# An antibody Fv against a Hafnia alvei regulator

Let us begin with an isoleucine. It sat on a helix of our target, a transcriptional regulator from Hafnia alvei, and side chains from neighbouring antibody loops converged on it in the starting model. Every structure and outcome here was computed, and the verdicts on binding describe predicted interface quality with no experiment behind them.

The target sequence, possibly just one domain of the protein: MDLKTYLKSNRITQQQFADIVGCSQSSISSVIKGKSKFGPETAVEVAAATNYEVTPHELRPTIFIRPTDGIPEEHQNTTKEN

The starting Fv: VH: QVQLQESGPGLVKPSETLSLTCTVSGGSDSGRPVAWGWIRQPPGKGLEWIGSIFKSGSPTYNPSLKSRVTISVDTSKNQFSLKMNSMTAADTAVYYCARGRVYIAKGSGGFITFAAAYWGQGTLVTVSS VL: QSALTQPPSVSGAPGQRVAISCTGSSANDGAVFYVHWYQQLPRTAPKLLIYGNKLRASGVPDRFSGSQSGTSASLVITGLQPEDEADYFCQSLDSSLGAQVFGTGTKVTVL

Co-folded model of the target and the binder:
């Protein structure tokens, strides 16, 4: 799912999520609004914080081309596609 | 190979402040957010979470200890610290620092749990005159 | 309201199966979610066994398994070995407090 939907459905504020992943709230806001993109390392960290409900592929499809790219092998058996 | 080492005094007088530092060395957990935590264990008893801190410097505390606990991080030194005021004999315990992977508790409004994959050896702190 | 409830002890003979429960205080407000399990050998730091309910930490044998449902979680040890004699702690979030909580601990004895 996209990051905006993930945060809304889990009742997580952008500031709370920023604290967890170690970036600024303005960076998260900018990415959600489509004004910027996470770098590849940050995209993997964001995805990991969501337990891969938001995947690196969904955050950066031009870098993580396949749906499981950037997901550790031990987490691929627990990843849900939908 | 992440390694953690607690440092600080092993003996604290009643009513005084405990000050411990944890030094983190070695590589990081690639691709996953981490938190640093303090956990204590009174002799012969169970584990008690004291508090945790993110890289941002944002702490969370055990509500039963919050009034007398401060956790801080110095990322330039790869260190984080614990200060606990007003020590009593009931605070005698082995104090562990730990580092763990962060997991968002789904549906909790942004609360987290962390899996402490790396622990220090622990340091016994005795509160005695 | 602060600790997860575990049985104080369980025992089994070598090769047997033991199960350790970890129970929250109430169904909705004390739900156990992303339960982690630790093994603590005498006079050592705890060691992570299971994280995220069921994922084994690096180097943990597959005879250790975890599961979670509602306000309860379980650690199962199959093919019990003498080296499994230790204290075991669960850990989760108390969502009503926003705090990390450990279980009361279970001593596993190998007969």

Numbering runs sequentially along each chain. Antibody residues carry VH or VL, and residues without a prefix belong to the target.

Our isoleucine was I20, and it met VH F54, VH I104 and VH I112. Nearby, VH P33 rested on V21, E45 and A49, while VH K106 formed a salt bridge with E53. At each step, a script made one mutation in the baseline, meaning the best design so far.

## The base of CDR-H3 and the edges of the site

We start with VH A115S, after which the Fv was predicted to bind the target more readily. This position in CDR-H3 had no steady contact with the target as either alanine or serine, so the contacts do not explain the gain. The new hydroxyl may have influenced how the loop sat, but that is conjecture. The serine entered the baseline.

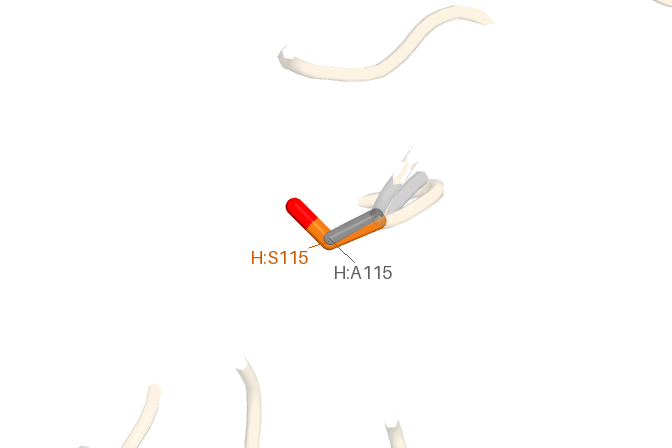
VH A115S, with no target residue near enough to draw; in the close-ups the old side chain is gray, the new one orange and target residues blue. Each close-up shows one of several predicted models, with close polar atoms joined by dashes; some don't hold up in repeat predictions, and the text doesn't count them.

The next step, VL L55K, was computed to be unfavorable for binding. In CDR-L2, the leucine had lain against E74 and H75. You might expect a lysine to pair with that glutamate, but it only brushed H75. Although VH I104 picked up contact with I12 elsewhere, the likely reading is that a useful nonpolar surface had been exchanged for a charge with no partner. Leucine stayed.

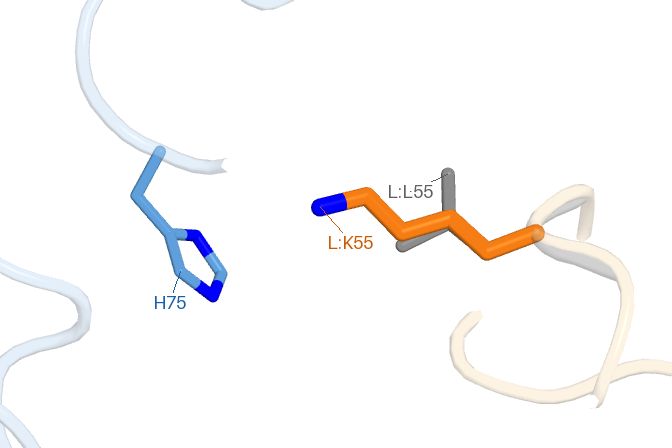
VL L55K beside H75, with the old binder laid onto the new pose.

From what the model said, VH R32S likely enhanced binding. The CDR-H1 arginine had leaned on A48 and hydrogen-bonded to both its backbone and N51, whereas serine only grazed E45 and A48. So why would less be better?

Look at the neighbours. VH P33 moved from V21 to A48, and contact with A49 passed from VH I104 to VH Y103. VH S56 also traded its hydrogen bond with the backbone of D19 for one with the side chain. Removing a long residue may have let the surrounding loops settle more comfortably. The baseline now carried VH A115S+R32S.

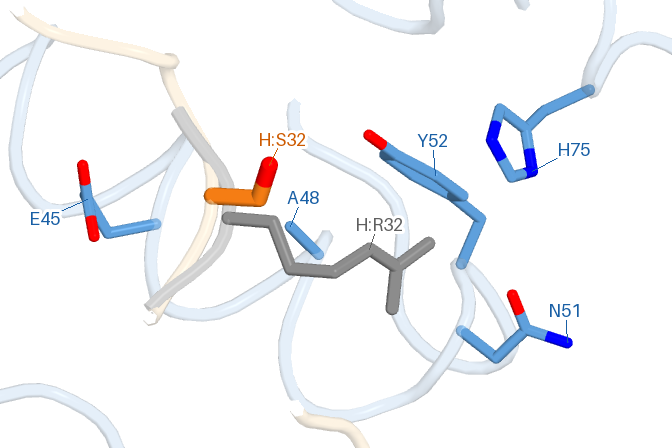
VH R32S with E45, A48, N51, Y52 and H75.

## The stretch from N10 to I20

Now consider VH G107H, which weakened predicted affinity for the target. This CDR-H3 glycine had used its backbone to hydrogen-bond with N10. Histidine lost that bond and made only glancing contact. Glycine can adopt backbone angles that other residues find costly, and the loop probably relied on that freedom here. The mutation was dropped.

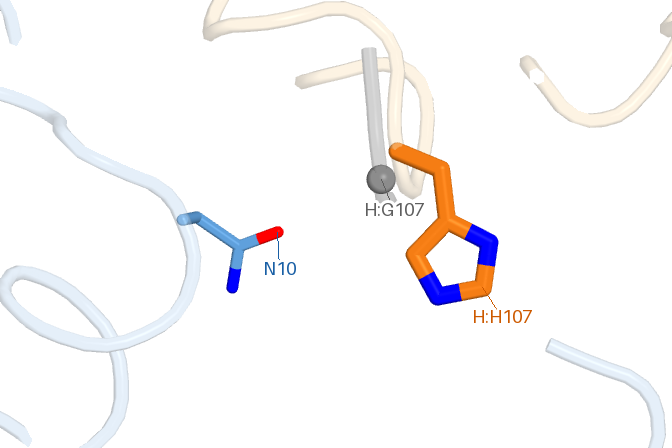
VH G107H next to N10.

The Fv with VH F54Y roughly matched the baseline in modelled binding. Both rings lay against D19 and I20 from CDR-H2, and the added hydroxyl found no hydrogen-bond partner on the target. Elsewhere, the VH G110 backbone bonded to Q16 and VL K54 formed a salt bridge with E81, while VH I104 lost touch with I20. Those shifts brought no net benefit, so phenylalanine remained.

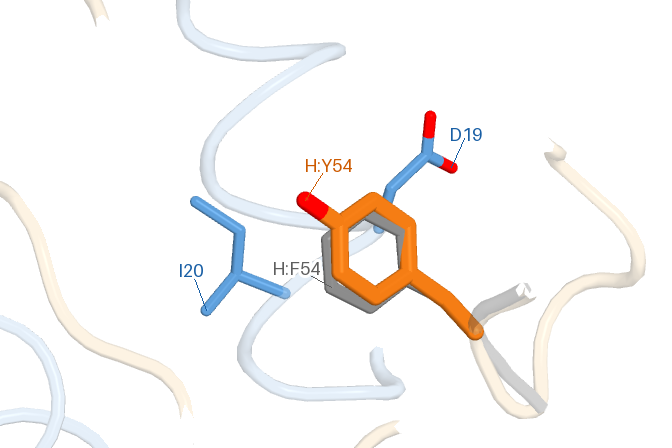
VH F54Y against D19 and I20.

Under VH G110L, predicted affinity fell sharply. This CDR-H3 glycine had made a backbone-to-backbone hydrogen bond with N10. Leucine gave it up and instead pressed against I12, Q16 and I20, which sounds attractive for a hydrophobic side chain. Yet VH S58 came away from D19, and the salt bridge between VH K106 and E53 broke. The extra bulk seems to have disturbed the fit well beyond its own position. Glycine was kept.

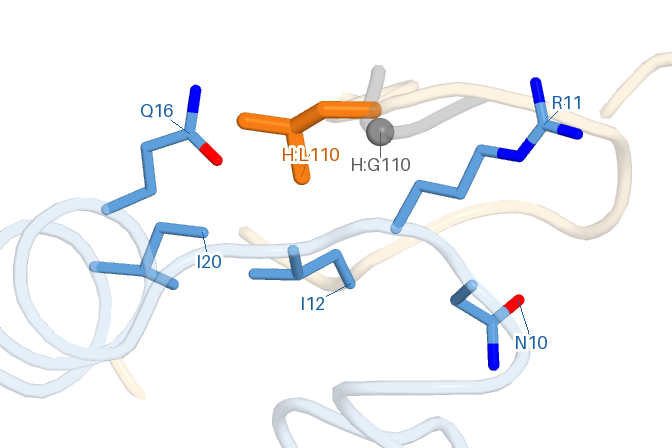
VH G110L with N10, R11, I12, Q16 and I20.

## Around N51 and H75

With VH S30Y, the Fv was expected to bind much as before. Neither serine nor the far larger tyrosine made steady contact with the target from this part of CDR-H1. A hydrogen bond from VL Y34 to N51 disappeared without evident cost. The baseline did not change.

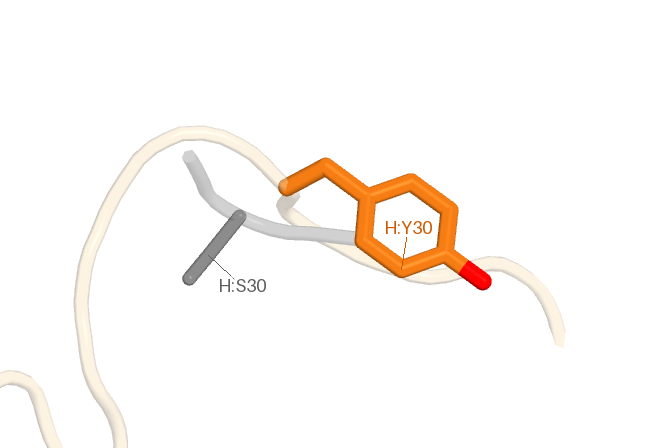
VH S30Y, with no target residue close enough to be shown.

VH R101S came out about neutral for predicted binding. The CDR-H3 arginine had only skimmed A48, N51, Y52 and H75, and serine had no steady contact at all. VH P33 regained V21, and the bond from VL Y34 to N51 again went missing. Apparently, being near several target residues had not made this arginine important. Still, with nothing gained, it stayed in place.

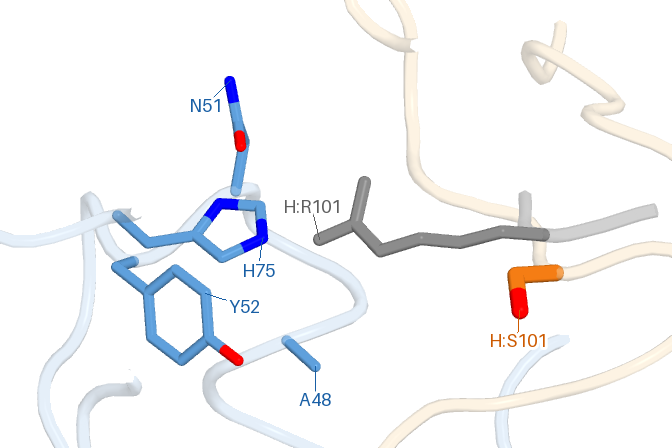
VH R101S near A48, N51, Y52 and H75.

According to the model, VH Y103W likely strengthened binding. Tyrosine in this CDR-H3 position had rested on A49 and N51, and tryptophan kept exactly those partners. The difference may lie in how well they were covered, since a broad indole ring offers more flat surface to a small alanine and an asparagine amide. The baseline became VH A115S+R32S+Y103W.

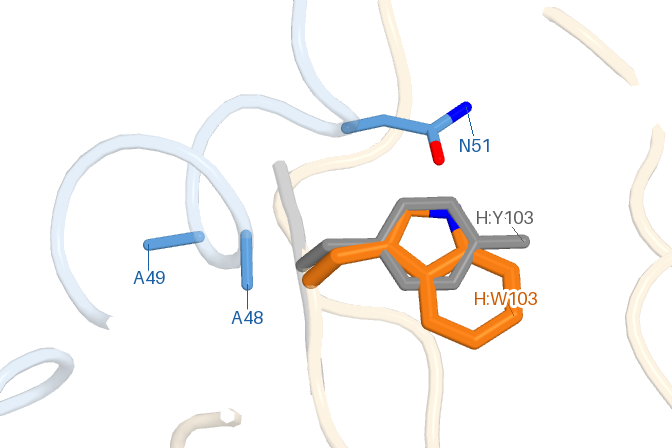
VH Y103W with A48, A49 and N51.

Returning to the light chain, VL L55V left computed affinity about where it was. The shorter valine held on to E74 but no longer reached H75. Meanwhile, VL Y51 took up contact with that histidine and hydrogen-bonded to it, which may have made up the difference. Leucine was retained.

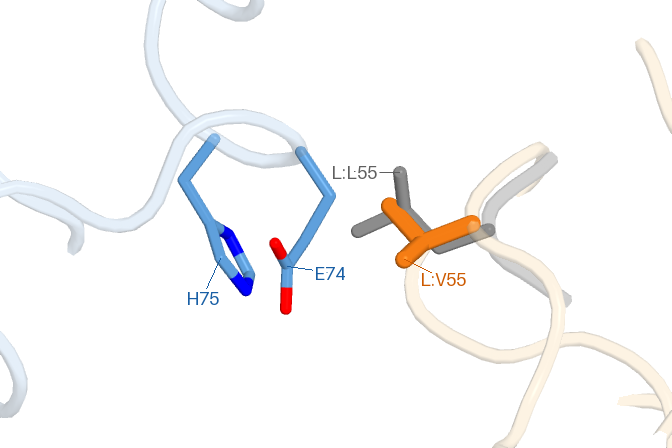
VL L55V beside E74 and H75.

## The hydrophobic patch and its borders

The Fv with VH I104L fell far short of the baseline in predicted binding. From CDR-H3, isoleucine had nestled among Y6, I12, F17 and I20, with a backbone-to-backbone hydrogen bond to A49. Leucine kept every one of those interactions, so the contacts alone cannot account for the drop.

These residues are isomers, but isoleucine branches next to the backbone and leucine one carbon farther out. I would infer that the patch, or the loop presenting the residue, was sensitive to that shape. Isoleucine stayed.

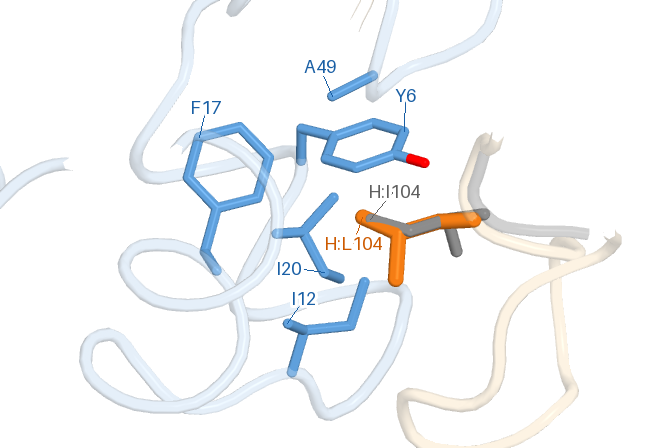
VH I104L among Y6, I12, F17, I20 and A49.

Under VH P33H, modelled affinity went down steeply. The CDR-H1 proline had fitted against I20, E45, A48 and A49. Histidine replaced all of that with a hydrogen bond to E45, and both VH S56 and VH S58 lost their close fit against D19. A compact, rigid, nonpolar ring probably suited this spot in a way that a larger polar one could not. The mutation was set aside.

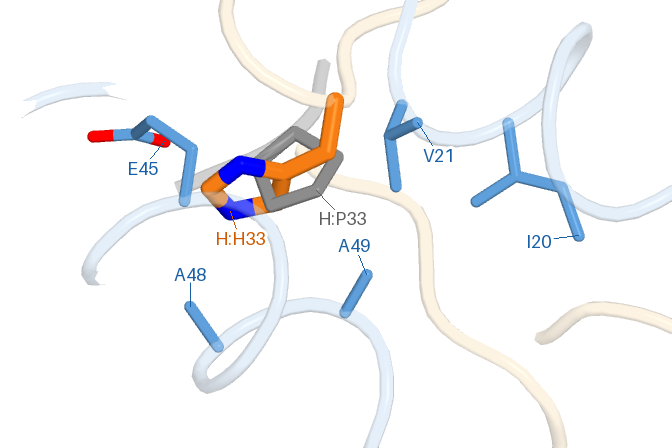
VH P33H with I20, V21, E45, A48 and A49.

Given VH F54L, the Fv was predicted to bind about as readily as the baseline. Leucine covered D19 and I20, just as phenylalanine had. VH S58 slipped off D19, while VL Y51 gained a hydrogen bond to E74. Together with the tyrosine result, this suggested that the position needed some hydrophobic bulk but not necessarily a ring. Phenylalanine stayed in the baseline.

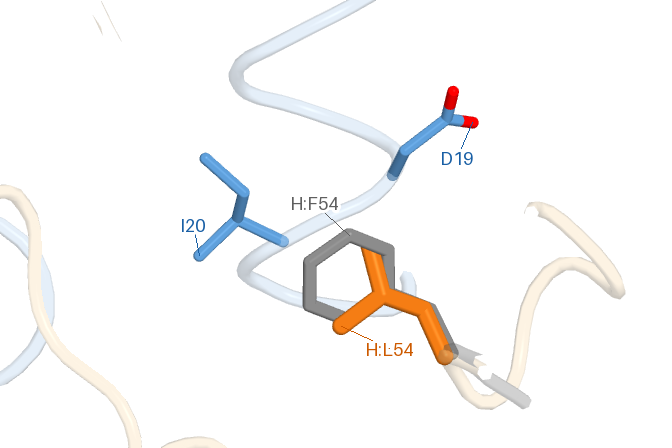
VH F54L against D19 and I20.

## The polar flank

VH K106H was essentially neutral for computed binding. The CDR-H3 lysine had lain along E53 and formed a salt bridge with it. Histidine kept the close contact and made a hydrogen bond instead, while VL N53 gained one to E81. A polar partner for E53 thus seemed sufficient, even without the salt bridge. Lysine was carried on.

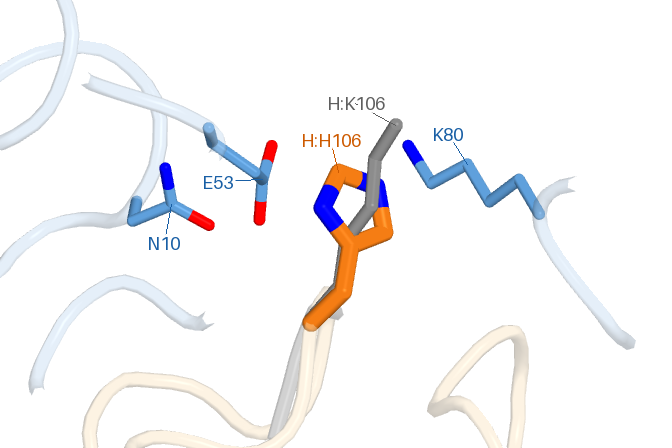
VH K106H with N10, E53 and K80.

As the model had it, VL L55F likely made little difference to binding. Phenylalanine sat against E74 and H75, the same partners as leucine. Valine, leucine and phenylalanine had now performed alike where lysine had done worse, which points to nonpolar character mattering more than size. The baseline kept its leucine.

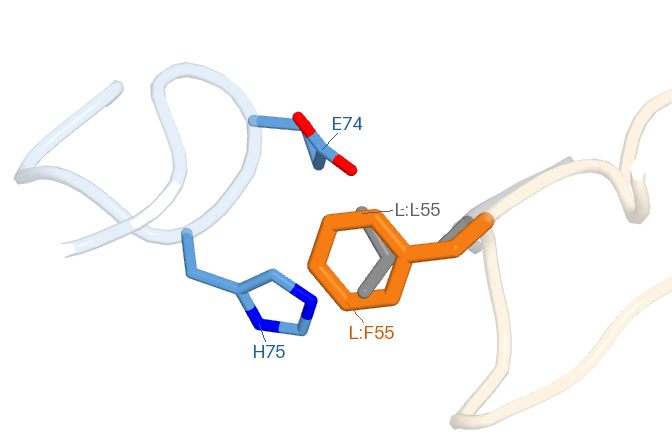
VL L55F beside E74 and H75.

Then take VH W103L, which lowered expected affinity for the target. Leucine still touched N51 but let go of A49. VH I104 picked up that alanine, while VH P33 lost contact with I20 and A48. This fitted the idea that a broad ring was useful here, both for covering the target and perhaps for positioning its neighbours. Tryptophan was kept.

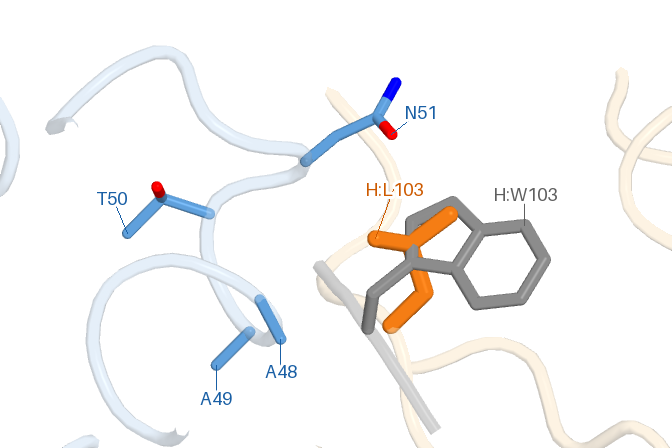
VH W103L with A48, A49, T50 and N51.

## What this target wants

The best design overall carried VH A115S+R32S+Y103W. It was predicted to bind far better than the starting Fv, and its interface was modelled with confidence.

Its sequence: VH: QVQLQESGPGLVKPSETLSLTCTVSGGSDSGSPVAWGWIRQPPGKGLEWIGSIFKSGSPTYNPSLKSRVTISVDTSKNQFSLKMNSMTAADTAVYYCARGRVWIAKGSGGFITFSAAYWGQGTLVTVSS VL: QSALTQPPSVSGAPGQRVAISCTGSSANDGAVFYVHWYQQLPRTAPKLLIYGNKLRASGVPDRFSGSQSGTSASLVITGLQPEDEADYFCQSLDSSLGAQVFGTGTKVTVL

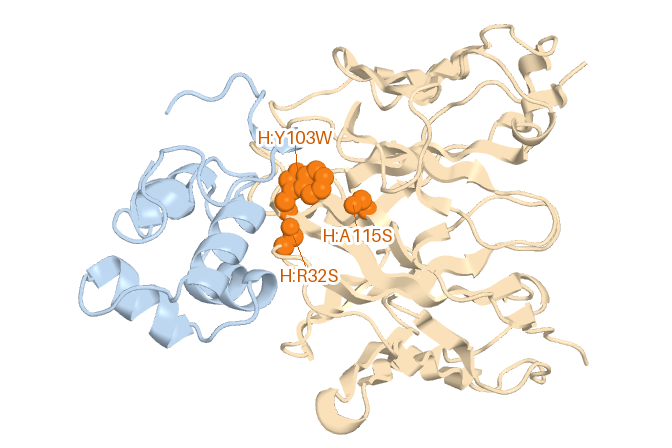
The whole final complex, with the target pale blue, the Fv pale orange and the side chains that differ from the start as orange spheres.

So what should you take away? At the centre, the predictions favored a precise nonpolar fit: isoleucine at VH 104 against Y6, I12, F17 and I20, proline at VH 33 between I20 and the helix bearing A48 and A49, and tryptophan at VH 103 over A49 and N51. VH I112 also covered I20, and VH S56 and VH S58 hydrogen-bonded to D19, though none of these was varied.

The edges were more forgiving. The models accepted a sizeable hydrophobic residue at VH 54, lysine or histidine at VH 106 facing E53, and nonpolar residues of several sizes at VL 55. They preferred serine to arginine at VH 32 and, for reasons the contacts left open, serine to alanine at VH 115.

The predictions argued against bulky replacements for the glycines at VH 107 and VH 110 near N10, against lysine at VL 55, and against trading the snug fit of VH P33 for a hydrogen bond. They also disfavored leucine at VH 103 and, strongly, at VH 104, where even an isomer with the same partners was a poor substitute.